The starting design is a helical minibinder of 83 residues, and its target is the flagellar biosynthesis protein FliW from Arcobacteraceae.

Target sequence: MYDVKVPILGFDKIKNMNIKKLDNDFSILEIDSEDGTNMHLLSSNSIKSFDIDINEDFLKKMSIDEDTKISFYFSIVINNPISNSVVNLTAPIVVNEDKKLLGQYVIKDSNCLFTTMAELNT

Starting design: SIEIAIEIANKIRTAIQNRDIEEAKIYLEELQEYIEENFPEALSAFRPLKSFFNEAIEDEDYEGMVRVLRMILQLVKIVIAQQ

Predicted complex (target, then binder):
């Protein structure tokens, strides 16, 4: 169970969520167990190059310092074939693994970048 | 004006709930037009989502339509947060 410190967009009232790992690349964000609402997540480890500057206010809200174990995820709508899946690169989901905290970080200095998995691998 | 994009997306959700595919298509086009006029920087992100939504329509995949609509709402809210 993760405490939501920065709201997941569209789910501002949900303060606790779970992450269920499916495999090395994909996970499920379990948002609301009563209505079965969930989203698929792509681990940042599945992307060749990912680096992000997180602002100080978000770091403070997430209790993140230089020694914190952090994971990054991207929300994804899985398609068939998988290469047509659409990935939200503009607002990664950030996890403090040490304290079990979760938040969505909106990158404010970039264009909206939602891209297919095919484009990510090129 | 940003609230209008959310209102259009909510009309799409209602159409899905009513299994009214023609209404969902109408509001999906309306949402694209609104994005083109008011948030053109989001259009390249919207197009693959629209394409996916249309595939879900063809497959009568209502769960897929809901999942894509959630991502469309993420896009709209990101645009708001970037303002």
């Amino acid at each position: 169970m993760y405490d939501v410190k920065v709201p997941i967009l569209g789910f501002d009232k949900i303060k606790n969520m779970n992450i269920k790992k499916l495999d090395n690349d994909f996970s499920i964000l379990e948002i609301d167990s009563e209505d079965g609402t969930n989203m698929h997540l792509l681990s940042s480890n599945s992307i060749k190059s990912f680096d992000i500057d997180i602002n100080e206010d978000f770091l403070k809200k997430m209790s993140i310092d230089e020694d914190t174990k952090i994971s990054f995820y991207f929300s994804i709508v899985i398609n068939n074939p998988i290469s047509n899946s659409v990935v939200n690169l503009t607002a990664p989901i950030v996890v403090n693994e040490d304290k079990k905290l979760l938040g969505q970080y909106v990158i404010k200095d970039s264009n909206c970048l939602f891209t297919t998995m095919a484009e990510l691998n090129t | 004006s940003i609230e209008i994009a959310i209102e259009i997306a909510n009309k799409i959700r209602t159409a899905i709930q009513n299994r009214d595919i023609e209404e969902a298509k109408i509001y999906l086009e309306e949402l694209q037009e609104y994005i083109e006029e008011n948030f053109p920087e989001a259009l390249s992100a919207f197009r693959p989502l629209k394409s996916f939504f249309n595939e879900a329509i063809e497959d009568e995949d209502y769960e897929g339509m809901v999942r894509v609509l959630r991502m469309i709402l993420q896009l709209v809210k990101i645009v708001i947060a970037q303002q």

The binder meets FliW with its third and fourth helices. On helix 3, A45 and L49 rest against target F114, while F52 and E55 reach the loop around target N79. On helix 4, M71 lies across target S75, I76, V77, N88 and F114, and I78 sits among target L9, T90, A91 and F114. Binder R70, Q74 and Q82 add hydrogen bonds along that helix.

All structures here are computed, and the effect of each change is inferred from those models rather than measured. Changes always refer to binder residues.

## Variant 1: P48K

The predicted effect of P48K on binding is favorable. The helix 3 proline only grazes target V86, whereas lysine hydrogen-bonds to the backbone of target F114 and forms a salt bridge with target E119. Its long, positively charged side chain probably helps by reaching polar partners that proline cannot. P48K is carried forward.

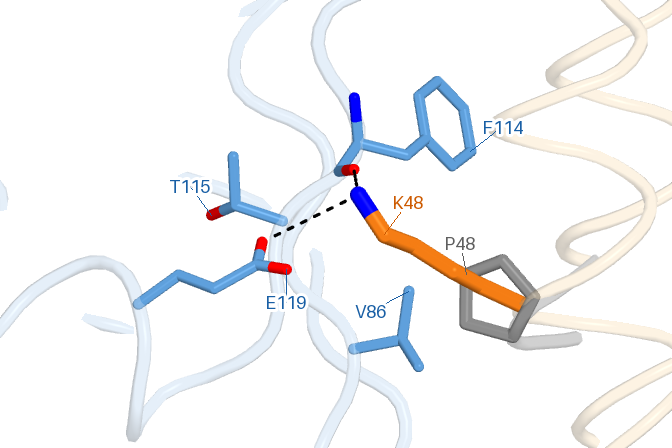
P48K near target V86, F114 and E119, with the old side chain in gray, the new one in orange and target residues in blue. In every panel, a dashed line is a polar contact in that particular model; some don't hold up in repeat predictions, and the text doesn't count them.

## Variant 2: Q82Y

Consider Q82Y. It is predicted to hurt binding badly. At the end of helix 4, tyrosine keeps glutamine's hydrogen bond to the backbone of target I107 and adds contact with target K108 and L113. However, binder K48 loses its bond to target F114, and binder A81 its nonpolar contact with target V106. The ring may fit only by shifting the binder. Q82 stays.

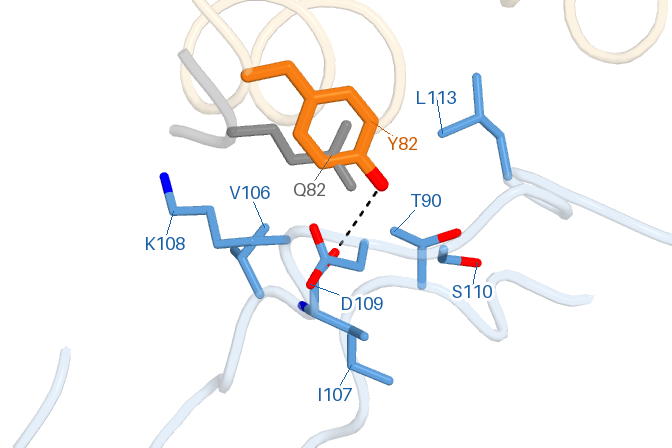
Q82Y beside target I107, K108 and L113.

## Variant 3: E41T and V68I

Together, E41T and V68I seem to diminish predicted affinity. Before and after, position 41 on helix 3 only brushes the target near C112, and position 68 on helix 4 brushes target V77. Farther off, binder F52 leaves target V77 and binder E55 loses its hydrogen bond to target N79. The local contacts do not explain the decline, and neither change is kept.

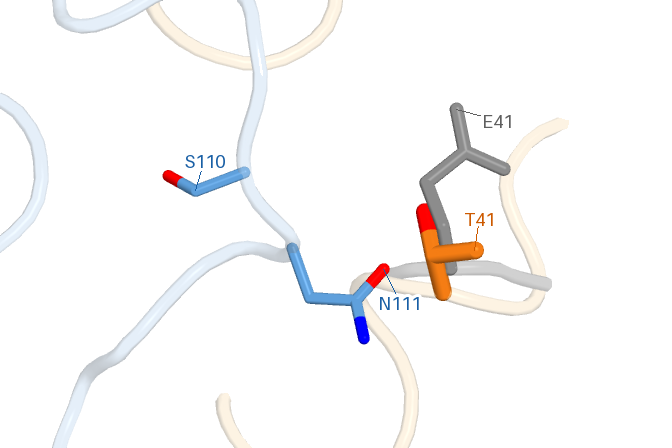
E41T near target S110 and N111.

## Variant 4: R67Q and I78M

In silico, affinity with R67Q and I78M declines relative to the best design so far. Both lie on helix 4. Glutamine replaces a glancing contact with target V77 by hydrogen bonding to target N38, and methionine extends isoleucine's nonpolar contacts to target V106 and C112. These added contacts leave the result unexplained, and the pair is dropped.

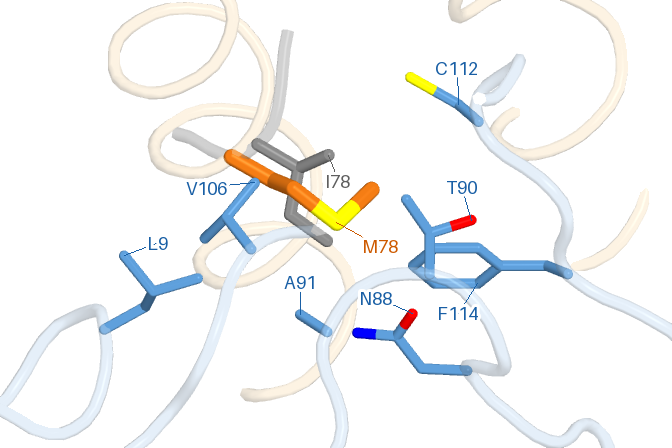
I78M among target L9, T90, A91, V106, C112 and F114.

## Variant 5: A81F and Q82M

The computed effect of A81F with Q82M is unfavorable. Both larger side chains lean on target K108, and methionine also meets target L113, but the hydrogen bonds from these positions to target K108 and I107 disappear. Binder K48 also loses its links to target F114 and E119. Nonpolar contact apparently fails to repay the polar losses, so both changes are discarded.

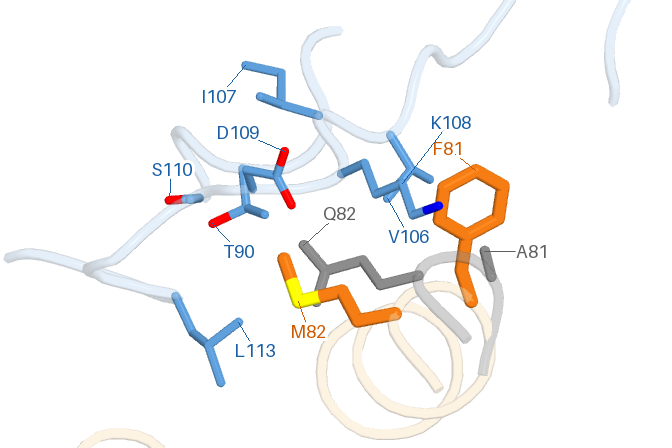
A81F and Q82M beside target V106, I107, K108 and L113.

## Variant 6: Q82W

Take Q82W, which is expected to hurt binding. Tryptophan retains the bond to the target I107 backbone and spreads over target T90, K108, S110 and L113. Meanwhile, binder K48 loses both its backbone bond and its salt bridge, and binder Q74 lets go of the target L9 backbone. As with tyrosine, a large ring here seems to unsettle distant interactions. Q82 is retained.

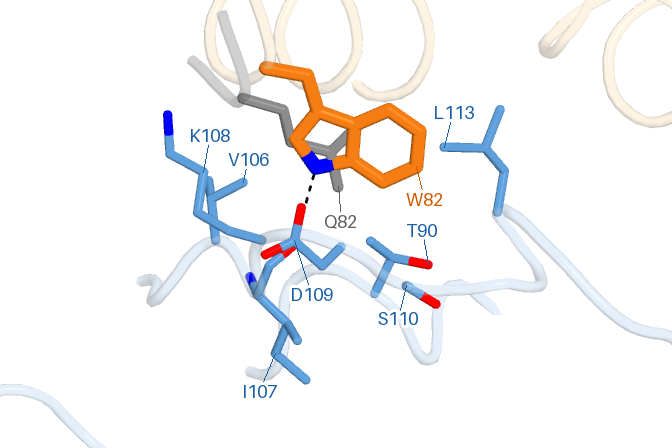
Q82W among target T90, I107, K108, S110 and L113.

## Variant 7: M71Q and Q74E

M71Q with Q74E appears to diminish modelled affinity sharply. In the middle of helix 4, glutamine 71 bonds to the target V86 backbone but gives up methionine's contact with target S75, I76 and N88. Glutamate 74 still bonds to target S75, but no longer to L9 or N88. Unlike glutamine, its charged side chain cannot donate a hydrogen bond. Lost nonpolar cover, lost bonds or both could be responsible, and the pair is rejected.

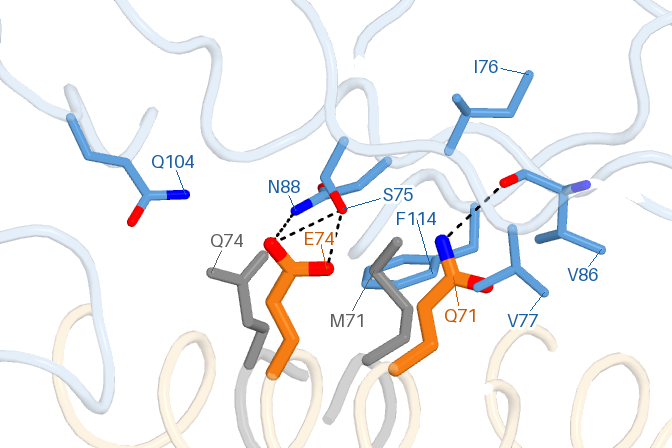
M71Q and Q74E near target S75, V77, V86, N88 and F114.

## Variant 8: L49D and R70G

With L49D and R70G, computed affinity falls far below that of the best design so far. Leucine's contact with target V86 and F114 gives way to a charged aspartate against the F114 ring, which is probably costly. Glycine loses arginine's bond to the target N38 backbone, makes no lasting contact and may loosen helix 4. Their shares cannot be separated, and neither is kept.

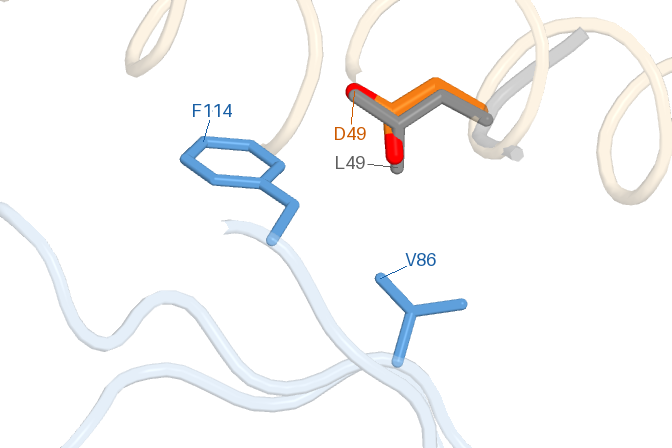
L49D beside target V86 and F114.

## Variant 9: Q74V and A81L

The predicted effect of Q74V with A81L is strongly unfavorable. Valine still touches target L9 but cannot make glutamine's hydrogen bonds to that residue's backbone or to target S75 and N88. Leucine simply repeats alanine's contacts with target V106 and K108. Binder K48 and R70 also lose their bonds to the target backbone. Stripping the polar group from position 74 is a plausible cause, though not isolated. Both are dropped.

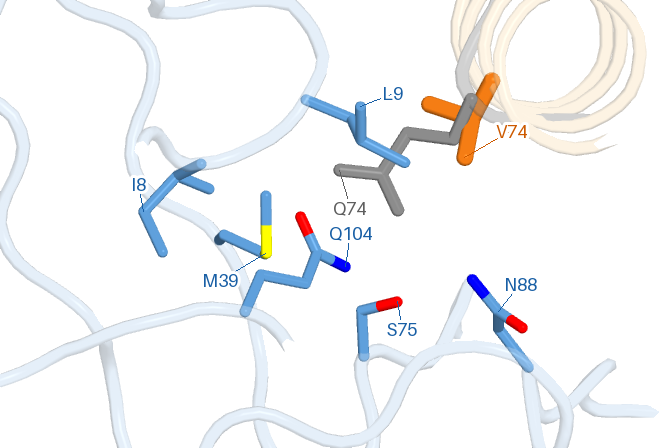
Q74V near target L9, S75 and N88.

## Variant 10: F52V and R70Y

Now consider F52V with R70Y. The pair is predicted to help binding. The smaller valine stays against target V77 and N79 but leaves I78. Tyrosine trades arginine's bond to the target N38 backbone for contact with target F11, D35, T37 and M39, and it hydrogen-bonds to D35. Binder V66 and R67 also settle against this patch, while binder E55 loses its bond to target N79.

A ring with a hydroxyl plausibly suits this mixed polar and nonpolar surface, although the gain belongs to the pair. Both changes join P48K in the best design so far.

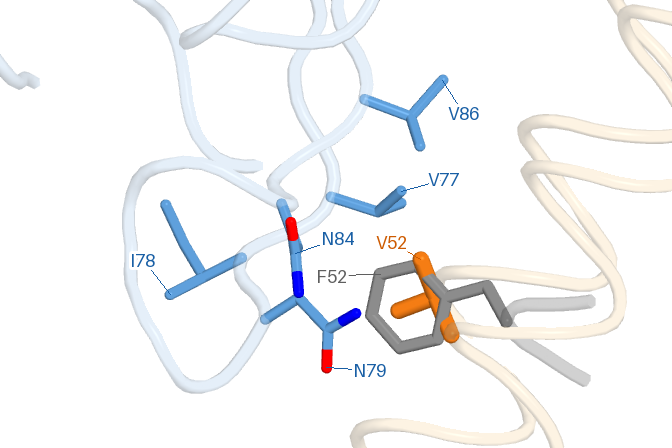
F52V beside target V77, I78 and N79.

## Variant 11: Q74I and Q82H

Q74I with Q82H seems to lower predicted affinity. Isoleucine touches target L9 and M39 but, like valine, forfeits glutamine's hydrogen bonds. Histidine keeps the bond to the target I107 backbone and adds contact with target K108. Binder K77 loses its salt bridge to target D12, and binder I78 leaves target L9. Either change could contribute, and neither is adopted.

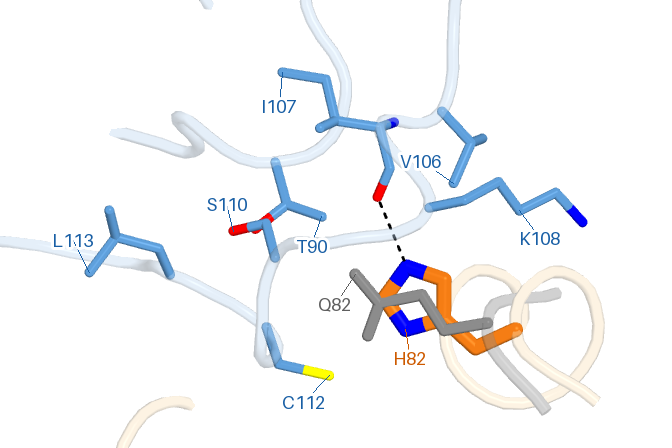
Q82H beside target I107 and K108.

## Variant 12: A45I

In the models, the affinity of A45I declines relative to the best design so far. Isoleucine touches target F114 just as alanine does, but binder K48, one helical turn away, loses its hold on target V86, F114 and E119. The branched side chain may crowd this spot, and new polar links to target D35 elsewhere do not compensate. A45 stays.

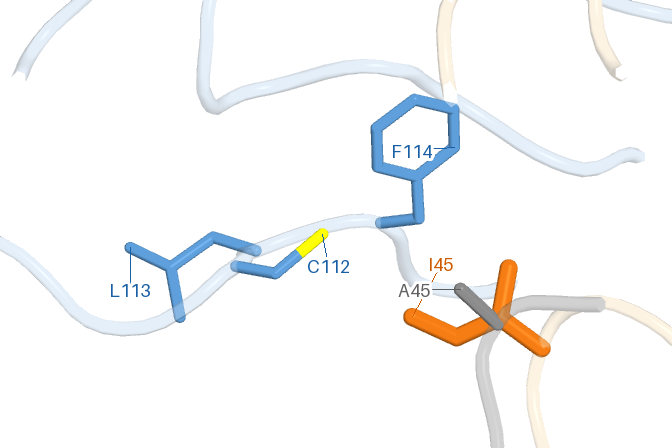
A45I beside target L113 and F114.

## Variant 13: A81Q

The predicted effect of A81Q on binding is essentially nil. Glutamine keeps alanine's contact with target V106, while the backbone hydrogen bond from this position to target K108 is lost. The site apparently has room for a longer polar side chain but does not reward it. A81 is retained.

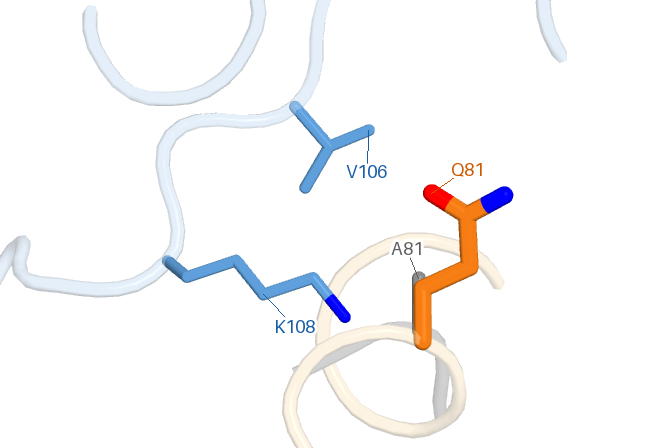
A81Q near target V106 and K108.

## Variant 14: A45P and E63Q

Take A45P with E63Q, a pair expected to leave binding about the same. Proline rests on target F114 as alanine does, and binder K48 keeps its partners, perhaps because proline is more compact than isoleucine. On helix 4, E63 has no stable contact, and glutamine only skims target G36 and T37. Neither change is carried forward.

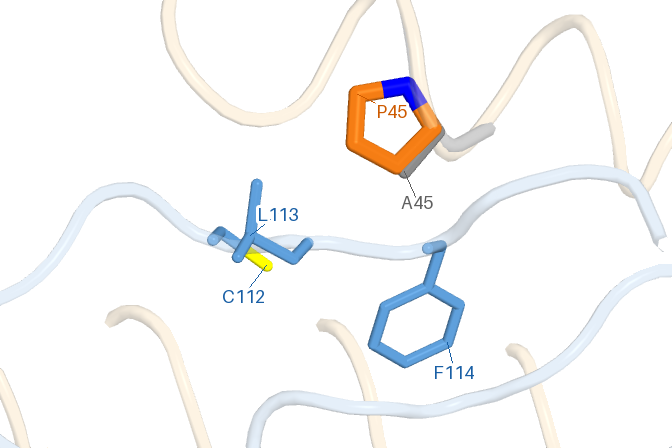
A45P beside target L113 and F114.

## Variant 15: L49I and V66L

L49I with V66L seems to leave predicted affinity intact. Isoleucine stays on target F114 but releases target V86, which binder M71 picks up. Leucine 66 turns valine's contact with target T37 into a light touch. Aspartate at position 49 also loses V86, so the contrast suggests that staying nonpolar matters more than that contact, though both variants carry a second change. The design is unchanged.

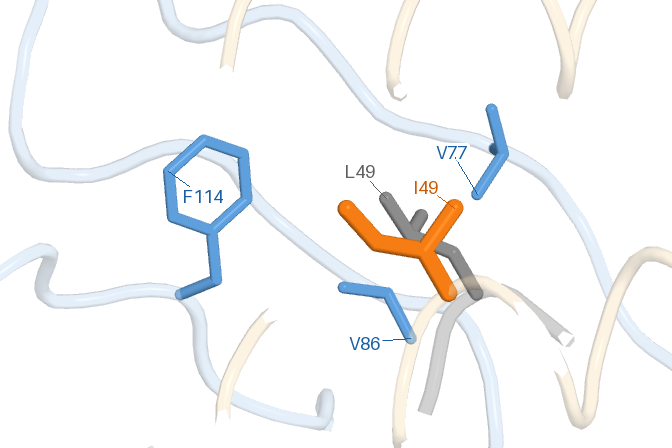
L49I near target V77, V86 and F114.

## Variant 16: K48L and R67Y

Computed affinity with K48L and R67Y drops below that of the best design so far. Leucine touches target V86 and T115 but cannot make lysine's backbone bond or salt bridge. Tyrosine keeps arginine's contact with target M39 and H40, adds V77, and bonds to the backbones of target H40 and I76. Binder Y70, however, loses its bond to target D35. Given the earlier gain from P48K, removing the lysine is a likely contributor. Both are dropped.

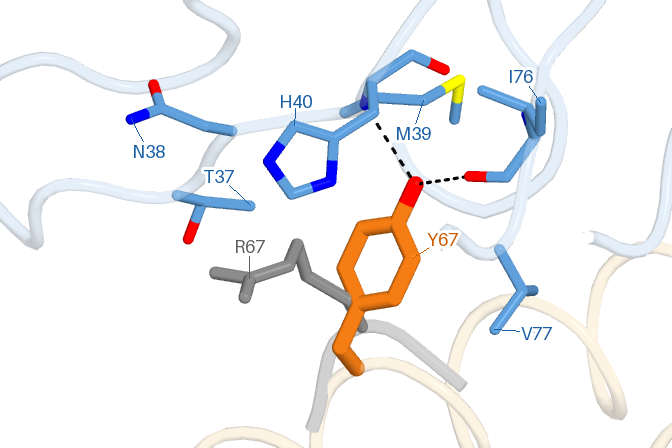
R67Y among target M39, H40, I76 and V77.

## Variant 17: Q82N

The modelled effect of Q82N is neutral. The shorter amide bonds to the backbone of target D109 instead of I107, suggesting that this loop offers interchangeable partners to a slim polar side chain. Q82 stays.

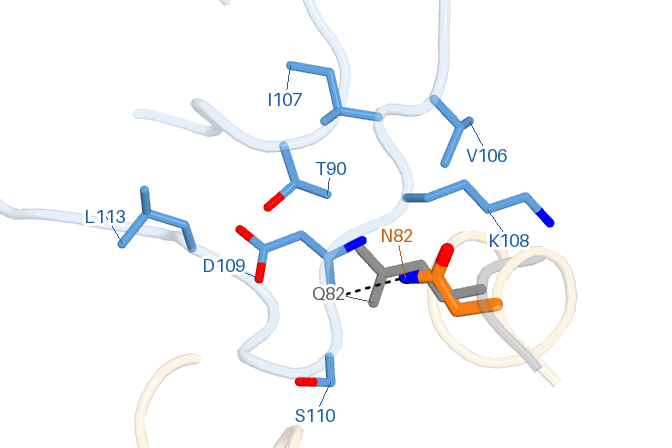
Q82N near target I107 and D109.

## Variant 18: Q82K

Consider Q82K. It is not predicted to change binding appreciably. Lysine swaps the bond to target I107 for one to the target S110 backbone and lies against target L113. Unlike the aromatic replacements, it does not press on target K108, and its flexibility may make it easier to accommodate. It is not adopted.

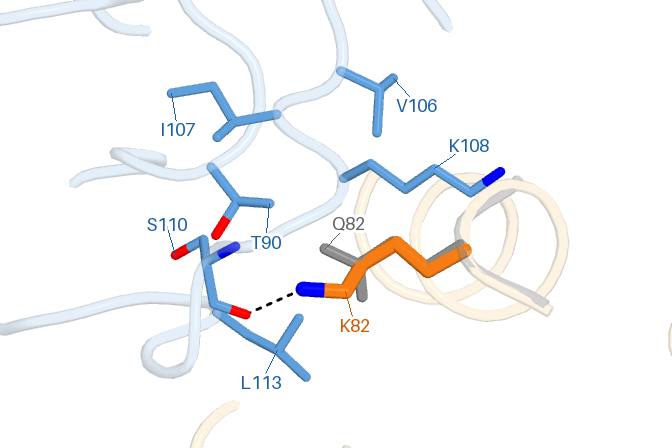
Q82K beside target I107, S110 and L113.

## Variant 19: E55D

E55D appears to leave computed affinity where it is. Glutamate on helix 3 now only grazes target N79, whereas the shorter aspartate hydrogen-bonds to it. This bond seems to count for little, consistent with its loss in the favorable F52V and R70Y variant. E55 stays.

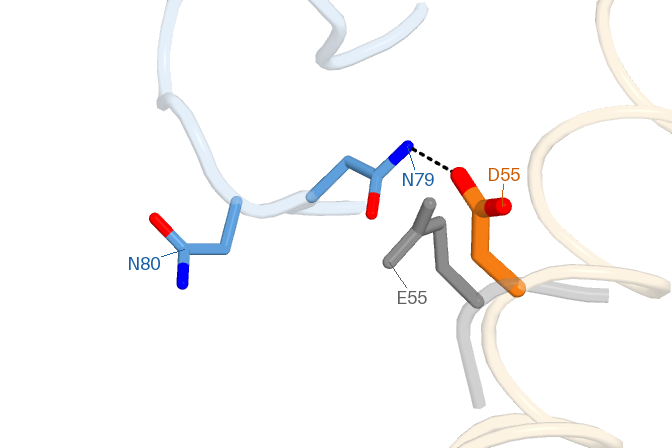
E55D near target N79 and N80.

## The resulting design

The best design overall carries P48K, F52V and R70Y. Its predicted binding is far better than that of the starting design, and its interface is modelled with confidence.

Final sequence: SIEIAIEIANKIRTAIQNRDIEEAKIYLEELQEYIEENFPEALSAFRKLKSVFNEAIEDEDYEGMVRVLYMILQLVKIVIAQQ

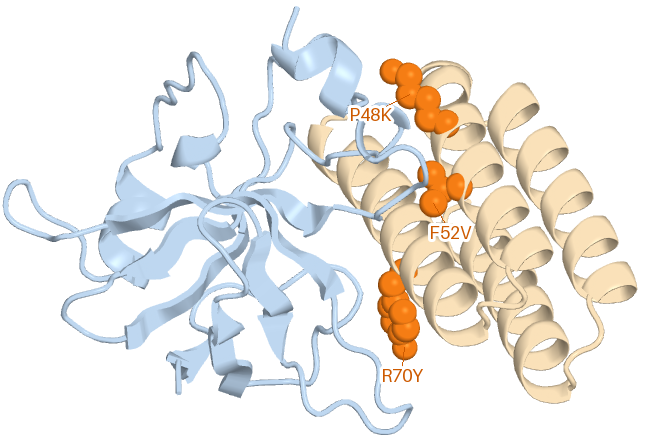
The final complex, with the target in pale blue, the binder in pale orange and side chains that differ from the start as orange spheres.

## What FliW wants from a binder

The predictions favor a nonpolar center around target F114, supplied by binder A45, L49, M71, L75 and I78, with polar anchors alongside it. Lysine at binder position 48 has the clearest support, reaching the target F114 backbone and E119. Glutamine at 74 appears to suit target L9, S75 and N88, although its replacements were all tested with other changes. Tyrosine at 70, covering target F11, D35, T37 and M39, is favored in combination with valine at 52.

The models prefer a compact residue at binder position 45 and a flexible or small polar one, such as glutamine, asparagine or lysine, at 82. They argue against large rings at 82 and, less directly, against charge at 49, a polar residue at 71, glycine at 70 and nonpolar residues at 48 or 74. Extra local contact is not enough to improve predicted binding, especially when it comes at the expense of the anchors at binder K48 and Q74.